# A nanobody against the IS200/IS605 family transposase of *Bradymonas sediminis*

The target is an IS200/IS605 family transposase from *Bradymonas sediminis*, and the binder is a nanobody of 118 residues, each chain numbered sequentially.

Target sequence: MSFTRLRYHIVFATKYRARWISPAVEEVLYPVLGKVINDIGGQSIRINGVEDHVHLVCALPPSLCIDDSIRAMKSQSTCAIRRHFEHLSFFKWQRGFGCFTLNPVDMRGILAYVENQKQHHRRRDELQAMWERVEAR

Starting nanobody, the first reference: QVQLVQSGGGLVQAGGSLRLSCAASVRLSRVLEIGWYRQAPGKQRELVADIRFGIFINYADSGKGRFTISRDNAKNTVYLQMNRLKPEDTAVYYCHAPSISHGLEKAWGQGTQVTVSS

This is the structural model for those sequences.
């Protein structure tokens, strides 16, 4: 039996950066993501996000590659969202992800960063959303 | 403390090009968000372009199609290529990293003047 401490900060977004992740959707999405992480042999440490993407802090097992781990997270959460929300039967994640290894000494900083995502993105999303609405016309 | 050192900028005629550079004192793989902002006289500082979480590249409408943000991880440098410059692009341009070292550290570059003459 090997000992590993493989911790990651993972980010992935909805298709088209669509703002589908309302508070009601979060109540289903975040527990599902946590369960998937645990079921594949990882450890869910923190999950937060905003309307168009999620931030995950977790440990993952050495037996699965990052792609397979994130694919399981995306696939199972997609099924859960489509099942629970009729108006999101087309819910889909964008292809791709950001994944950052974590040094043990950085854990306090990254957890604080993840906890502040709604405040951090609210200021930026207000400007970005106005700009994107103008561009879409 | 993380430092962002800018280079490039200057005076150029309308229709010309400039390339701005921003060298970081840390590995860019540790920088979650980094981009370019600008401030024209009497106006608020505004986003020009950024790269977030390794997967999101965003451009403000004013430079979309003319400006390109890129990064060179080997040199720890982020670039803004500005083509077909207009007098309206005249501003002080700033490199900014609002999230370094997992979100607790922030940095601004020193700023560089870009002046586009008619």
């Amino acid at each position: 039996m090997s000992f590993t401490r493989l911790r990651y900060h993972i980010v992935f977004a909805t298709k088209y950066r669509a703002r589908w992740i309302s508070p009601a959707v979060e109540e289903v999405l975040y527990p599902v993501l946590g369960k998937v992480i645990n079921d594949i042999g990882g450890q869910s440490i923190r999950i937060n996000g905003v309307e168009d993407h999620v931030h995950l802090v977790c440990a993952l097992p050495p037996s699965l590659c990052i792609d397979d781990s994130i694919r399981a997270m995306k696939s199972q959460s997609t099924c859960a969202i489509r099942r629970h929300f009729e108006h999101l039967s087309f819910f889909k994640w964008q292809r791709g992800f950001g994944c950052f290894t974590l040094n043990p000494v950085d854990m306090r900083g990254i957890l604080a960063y993840v906890e502040n995502q709604k405040q951090h993105h609210r200021r930026r999303d207000e400007l970005q959303a106005m700009w994107e609405r103008v561009e879409a016309r | 403390q993380v430092q962002l050192v800018q280079s490039g900028g200057g005076l150029v005629q309308a229709g010309g090009s400039l390339r701005l550079s921003c060298a970081a004192s840390v590995r860019l793989s540790r920088v979650l968000e980094i981009g370019w902002y600008r401030q024209a006289p009497g106006k608020q500082r505004e986003l020009v372009a950024d790269i977030r979480f390794g997967i999101f590249i965003n451009y403000a409408d004013s430079g979309k199609g003319r400006f390109t943000i890129s990064r060179d991880n080997a040199k720890n440098t982020v670039y803004l290529q500005m083509n077909r410059l207009k007098p309206e692009d005249t501003a002080v341009y700033y490199c900014h990293a609002p999230s370094i070292s997992h979100g607790l550290e922030k940095a601004w570059g020193q700023g560089t003047q870009v002046t586009v003459s008619s």

All structures and all binding effects described here are computed predictions; none has been measured.

## Across the three CDRs

Step 1 combines L32S in CDR1, R52Q in CDR2 and S99Y in CDR3. Together they are computed to be unfavorable, so the reference stays as it is. The substitutions remove a greasy side chain, remove a positive charge and add an aromatic ring, respectively. Neither the reference nor the variant has a reliably modelled pose, however, so no contact can be read at any of the three positions. The structures do not explain the result, and the blame cannot be divided.

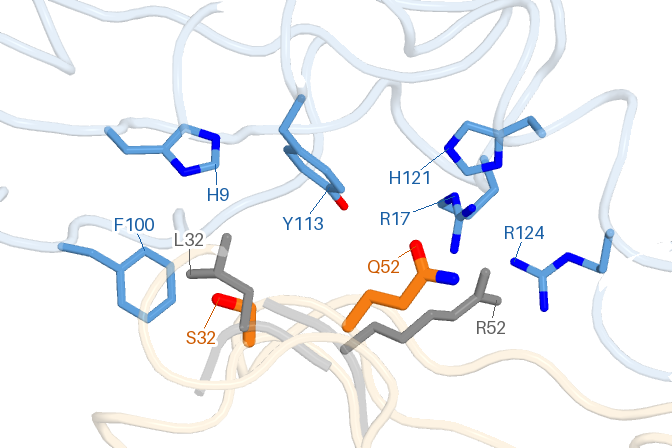
Close-up of L32S and R52Q, with the old side chains in gray, the new ones in orange and target residues H9, R17, F100, Y113, H121 and R124 in blue. Each close-up shows one of several predicted models, with close polar atoms joined by dashes; the discussion ignores those that don't recur across predictions.

Step 2 places two lysines on the same reference, F56K in CDR2 and L104K in CDR3. Computed binding goes down, and neither substitution is kept. Each one trades a large nonpolar side chain for a long, positively charged one. The binder's placement is still uncertain before and after, so which target residues those lysines would meet is unknown, and the contacts offer no reason.

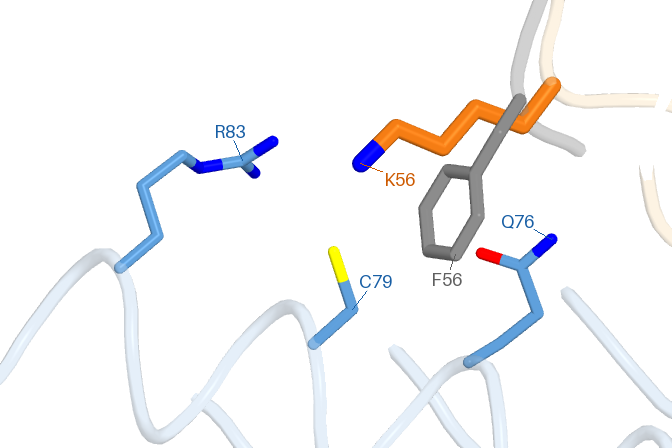
Close-up of F56K, with the old binder laid onto the new pose and target residues Q76, C79 and R83 drawn.

## CDR2 at positions 55 and 58

Step 3 pairs I55F with N58D, both in CDR2. The pair is computed to be favorable and becomes the reference. A pose can now be read with confidence: the binder's F55 lies against V11, F12, F97 and G98 of the target, while D58 forms a salt bridge with the target's R17. An aromatic ring on a largely nonpolar patch and an acid beside an arginine are both sensible chemistry, and either may contribute. Because they arrive together, and the earlier contacts are unknown, neither can claim the gain alone.

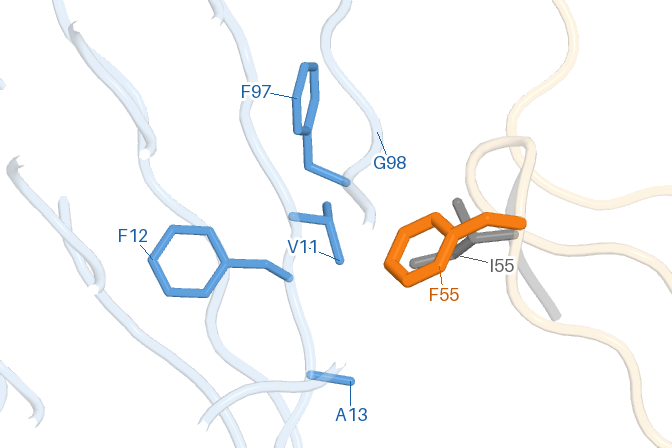
Close-up of I55F, with target residues V11, F12, A13, F97 and G98 drawn.

## CDR3 at position 98

Step 4 is a single substitution, P98I, in CDR3. Computed binding goes up, and I98 joins the reference. P98 had no lasting contact with the target, and I98 makes only a slight one, with H120. The larger differences lie elsewhere: the binder's R30 gains a salt bridge with D106 on a target helix, L104 now rests on Y113, and E46 is no longer near the like-charged E135. Against that, L32 loses H9 and H102 loses D106. The benefit probably comes through these rearranged neighbors, chiefly the better-matched charges, more than through the isoleucine's own touch.

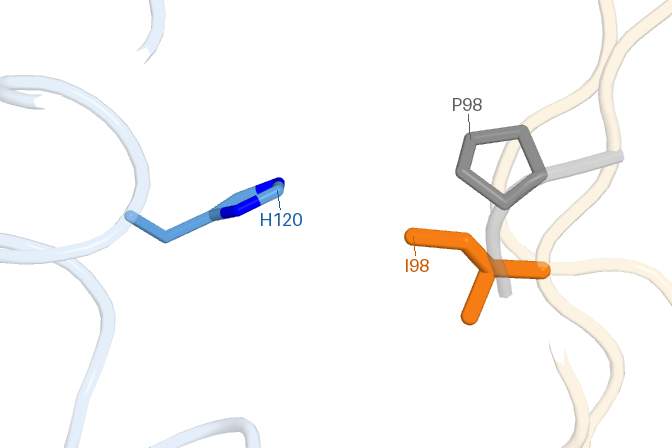
Close-up of P98I, with target residue H120 drawn.

## CDR1 and its CDR2 neighbors

Step 5 tries V31I in CDR1, which leaves computed binding essentially unchanged; the reference keeps V31. Both side chains graze the target's F100 and do little more, so one extra carbon has little to act on. The model also loses a hydrogen bond between the binder's R52 and the target's H121, apparently at no cost, which suggests that this bond is not decisive.

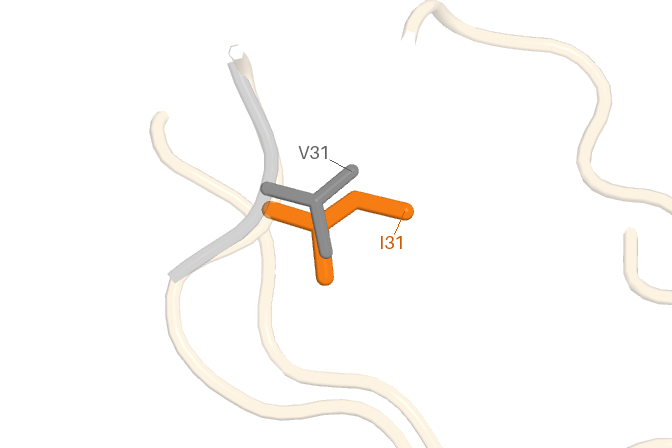
Close-up of V31I, where no target residue is close enough to be drawn.

Step 6 makes the substitution R52M in CDR2. It is computed to be unfavorable, and R52 remains. In the reference, R52 sits near two target arginines, R17 and R124, an awkward arrangement of like charges, yet it also lies along R124 and hydrogen-bonds to H121. M52 escapes the repulsion but contacts only H121. The loss of the contact with R124 may outweigh the relief in charge.

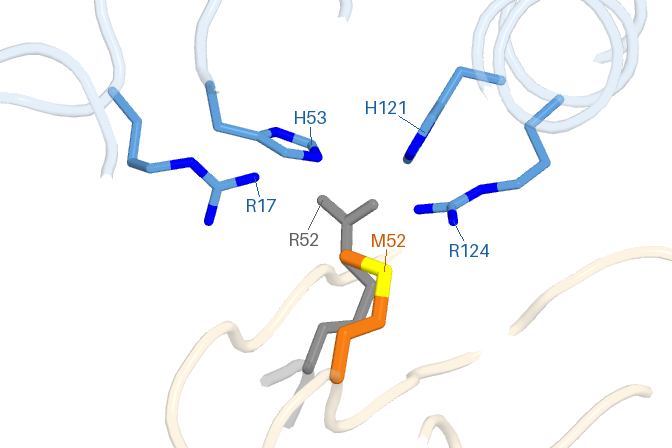
Close-up of R52M, with target residues R17, H53, H121 and R124 drawn.

Step 7 joins L32W in CDR1 with F53A and F56K in CDR2. The combination is computed to be strongly unfavorable, and the reference is retained. Before the change, L32 contacts F100, I110 and Y113; F53 fills a space among V11, H55, F100 and Y113; and F56 covers A13, R17 and H53. Afterwards the pose is no longer trustworthy, so none of the replacements has a readable contact. Shrinking one phenylalanine to alanine and putting a positive charge near R17 are both plausible causes, but this step cannot separate them from each other or from the bulkier tryptophan.

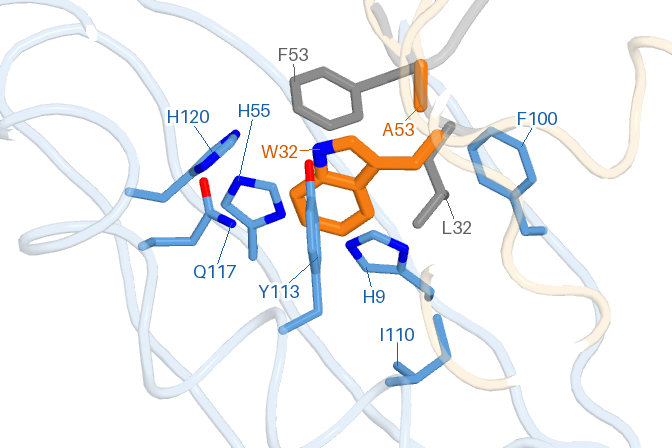
Close-up of L32W and F53A, with the variant laid onto the earlier design's pose and target residues H9, H55, F100, I110, Y113, Q117 and H120 drawn.

## The aromatic side chains of CDR2

Step 8 replaces one ring with another, F56H. Computed binding goes down, and F56 stays in the reference. H56 gains a hydrogen bond to the target's R17 and still lies against it, but gives up A13 and H53, both on target strands. The likely reading is that a smaller, more polar ring covers too little of this surface, and that one hydrogen bond does not make up for it.

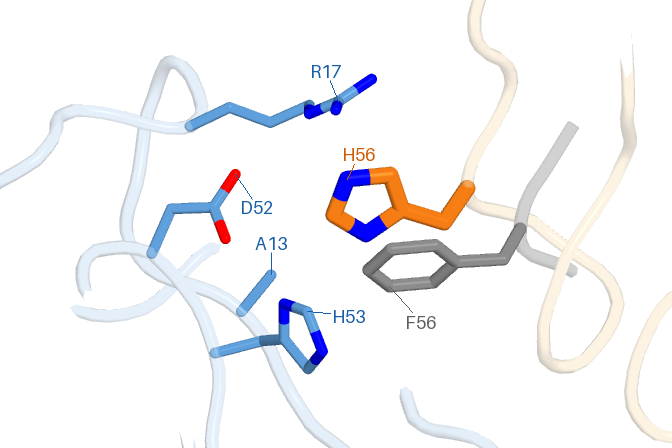
Close-up of F56H, with target residues A13, R17, D52 and H53 drawn.

Step 9 brings V31I back, now with F55D in CDR2. The pair is computed to be strongly unfavorable, and the reference does not move. F55 had been resting on V11, F97 and G98; with D55 the confident pose disappears. Since V31I alone made almost no difference in step 5, most of the damage can be assigned to F55D. An acid is a poor substitute for an aromatic ring on a nonpolar patch, which probably accounts for it.

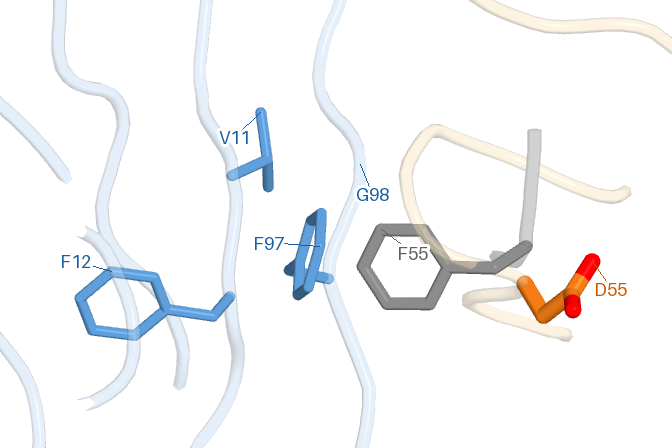
Close-up of F55D, with target residues V11, F12, F97 and G98 drawn.

Step 10 turns to F53S. Computed binding drops sharply, and F53 is kept. The phenylalanine touches V11, H55, F100 and Y113 of the target, whereas S53 reaches only V11. The neighboring F56 picks up a contact with V11, but that is small compensation. A short polar side chain most likely leaves the space between these residues unfilled.

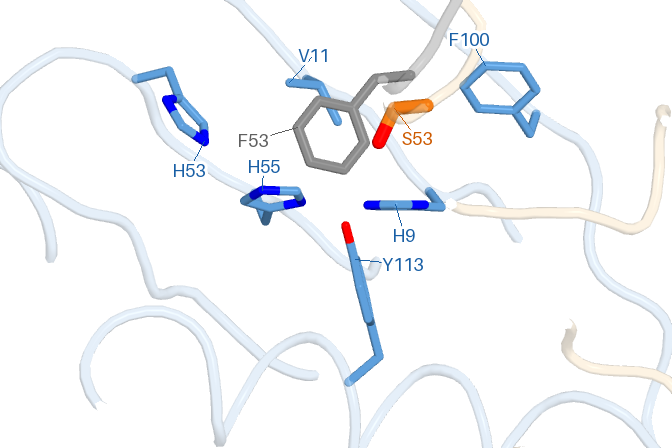
Close-up of F53S, with target residues H9, V11, H53, H55, F100 and Y113 drawn.

## The charged contact of CDR1

Step 11 puts an aromatic ring where CDR1 carries a positive charge, R30Y. This is computed to be unfavorable, so R30 stays. R30 forms a salt bridge with the target's D106, and Y30 finds no lasting partner. A new hydrogen bond between the binder's E46 and the target's W131 does not rescue the design. Loss of the opposite-charge pairing is the simplest explanation.

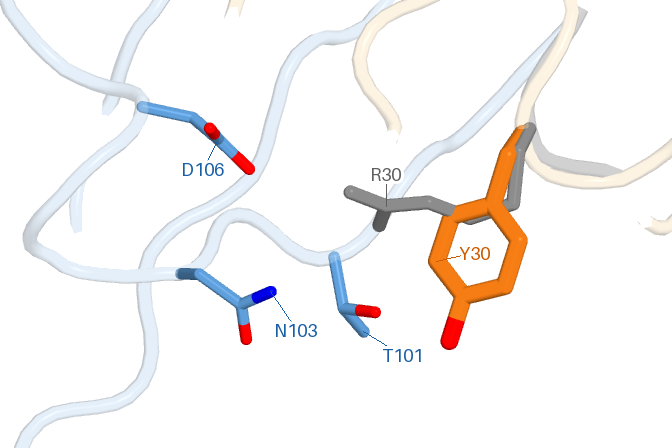
Close-up of R30Y, with target residues T101, N103 and D106 drawn.

## CDR2 at position 56

Step 12 returns to position 56 with F56M. Computed binding goes up, and M56 enters the reference. The methionine keeps the contacts with R17 and H53 and releases A13, which the binder's F55 then takes up together with F12. A nonpolar but slimmer side chain seems to suit the site, perhaps by leaving F55 more room. H56, by contrast, lost H53 as well as A13.

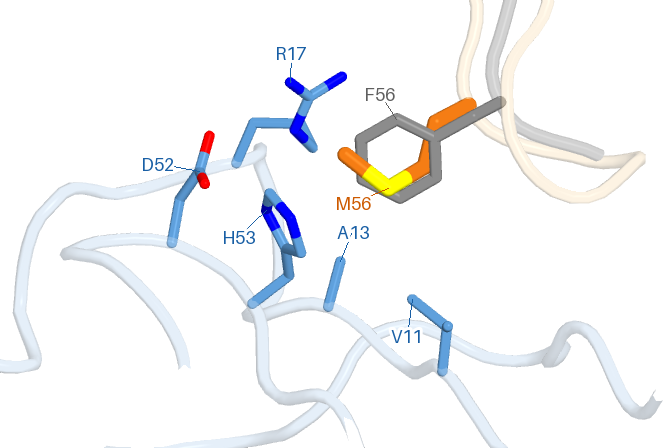
Close-up of F56M, with target residues V11, A13, R17, D52 and H53 drawn.

## The far end of CDR3

Step 13 changes three CDR3 residues at once: H102S, L104G and K106P. The set is computed to be favorable and is carried forward whole. On their own account these positions give up contact: H102 had grazed D106 and S102 has no lasting partner, while L104 had rested on G109 and Y113 and G104 only brushes Y113. K106, which sat near the like-charged R123 of the target, becomes an uncharged proline with no steady contact. The pose also shifts, bringing the binder's L47 against Q128, F55 against A136, and the backbone of I57 into a hydrogen bond with the backbone of V134. Removing the like charge and settling into the new pose may both help, but no single substitution can be credited.

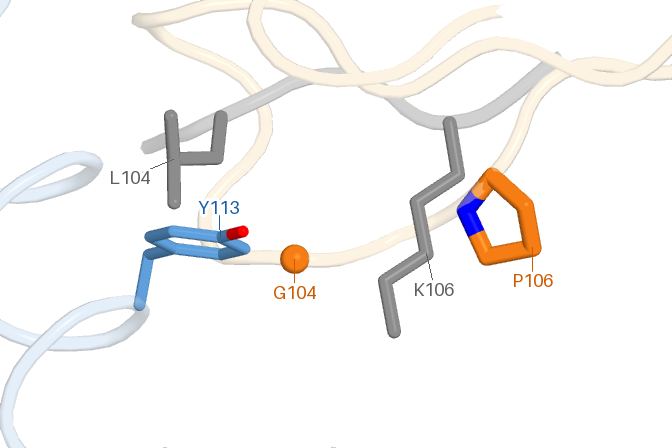
Close-up of L104G and K106P, with the old binder laid onto the new pose and target residue Y113 drawn.

## CDR1 and CDR2 in the shifted pose

Step 14 combines L32Y in CDR1 with M56Q and D58Y in CDR2. The trio is computed to be strongly unfavorable, and the reference is unchanged. Y32 keeps L32's contacts with F100 and Y113 and adds H9, including a hydrogen bond. Q56 retains R17 but loses H53. D58 had bridged to both R17 and R124 and lain against W131; Y58 has a hydrogen bond to R17 and contacts with R17 and M130 instead. The binder's E33 forms a new salt bridge with R124, yet the result is still poor. Losing an acid between two arginines is a likely contributor, though the three effects remain tangled.

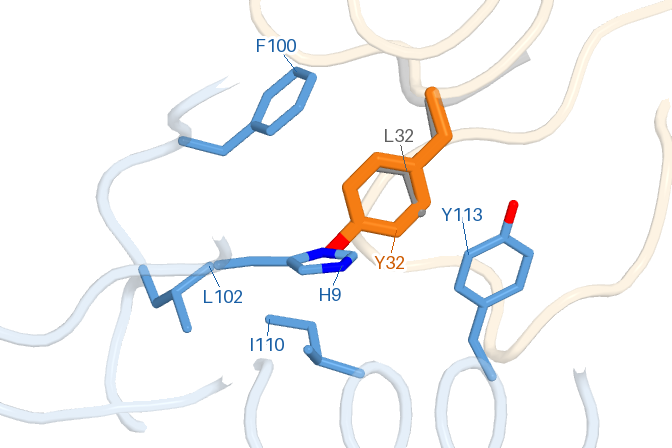
Close-up of L32Y, with target residues H9, F100, L102, I110 and Y113 drawn.

Step 15 tests a short, neutral side chain at position 52, R52N. Computed binding goes down, and R52 survives again. N52 has no lasting contact, while R52 had lain along R124 despite the nearby positive charges. The pose moves too, costing the binder's E33 its packing on H120, Y37 its contact with L127 and L47 its contact with Q128. As with M52, the missing contact with R124 is a reasonable explanation.

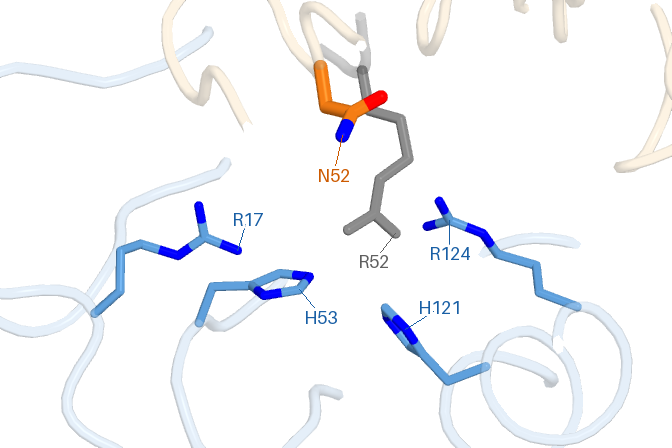
Close-up of R52N, with target residues R17, H53, H121 and R124 drawn.

Step 16 trims one carbon from CDR2 with I57V. Computed binding is about level with the reference, which keeps I57. That is surprising from the contacts: I57 packs on V134 and shares a backbone hydrogen bond with it, whereas V57 only grazes R17, and contacts from Y37, L47 and F55 vanish as well. The structures do not explain why so little changes.

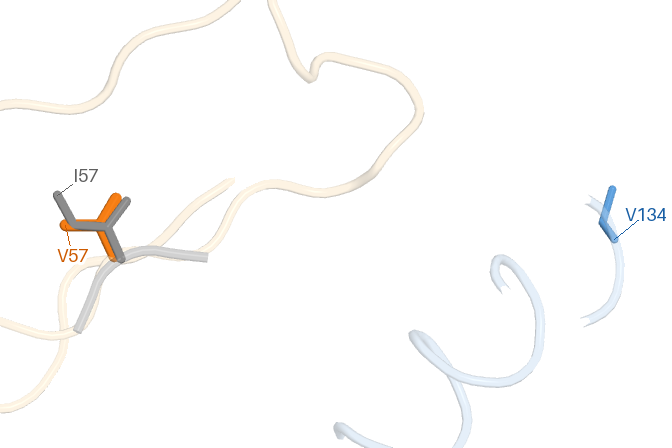
Close-up of I57V, with target residue V134 drawn.

Step 17 returns to position 53 with F53Q. It is computed to be strongly unfavorable, and F53 remains. Q53 still touches H9, V11, H55 and F100 and forms a hydrogen bond to Y113, so contact alone is not what is missing. The pose shifts, and the binder's L32 loses F100. A polar side chain probably fits poorly where an aromatic ring had sat among mostly nonpolar and aromatic neighbors.

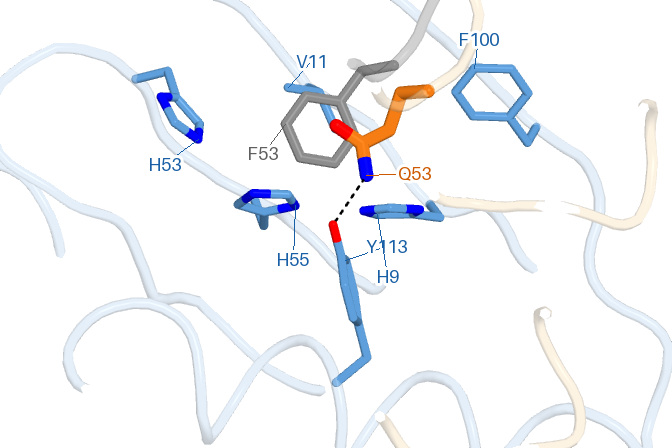
Close-up of F53Q, with target residues H9, V11, H53, H55, F100 and Y113 drawn.

The best design overall is therefore the reference set at step 13, which carries I55F, F56M, N58D, P98I, H102S, L104G and K106P. Its predicted improvement over the starting nanobody is large, and its modelled interface is confident.

Final nanobody: QVQLVQSGGGLVQAGGSLRLSCAASVRLSRVLEIGWYRQAPGKQRELVADIRFGFMIDYADSGKGRFTISRDNAKNTVYLQMNRLKPEDTAVYYCHAISISSGGEPAWGQGTQVTVSS

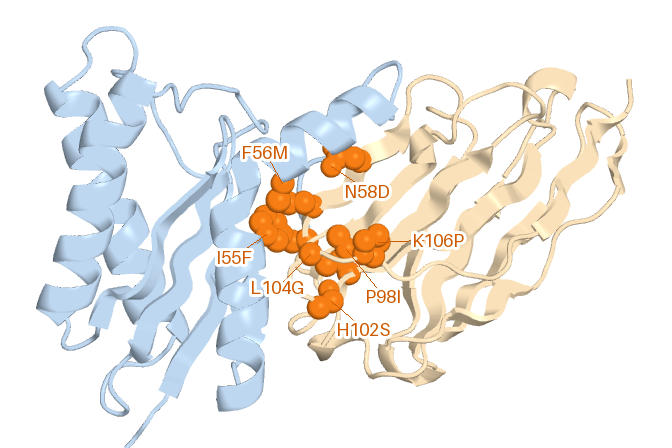
The whole final complex, with the target in pale blue, the binder in pale orange and the side chains that differ from the start as orange spheres.

## What this target wants from a binder

The predictions favor a CDR2 that carries most of the interface. Position 53 needs phenylalanine, set among H9, V11, H55, F100 and Y113 of the target: serine and glutamine each cost a great deal, even though glutamine keeps most of the contacts. Position 55 also favors phenylalanine, against V11, F12, A13, F97, G98 and A136, and an acid there should be avoided. Between them, position 56 prefers a slim, nonpolar methionine over phenylalanine, with histidine worse than either.

Charge matters around this core. An acid at 58 faces R17 and R124 and looks valuable, although it was only ever changed alongside other residues. Arginine at 52 is worth keeping despite those same arginines, since methionine and asparagine both do worse. In CDR1, arginine at 30 pairs with D106, and tyrosine does not replace it.

Other positions ask for less or remain unsettled. Valine and isoleucine are nearly interchangeable at 31 and at 57. Leucine at 32 contacts F100 and Y113, but its alternatives came only in mixed sets, so its own value is unproven. In CDR3, isoleucine is favored over proline at 98, and the combination of serine, glycine and proline at 102, 104 and 106 is favored as a set. The broad lesson is to keep nonpolar, mainly aromatic side chains on the strand surface, match charges at its edges, and avoid polar or acidic replacements in the center.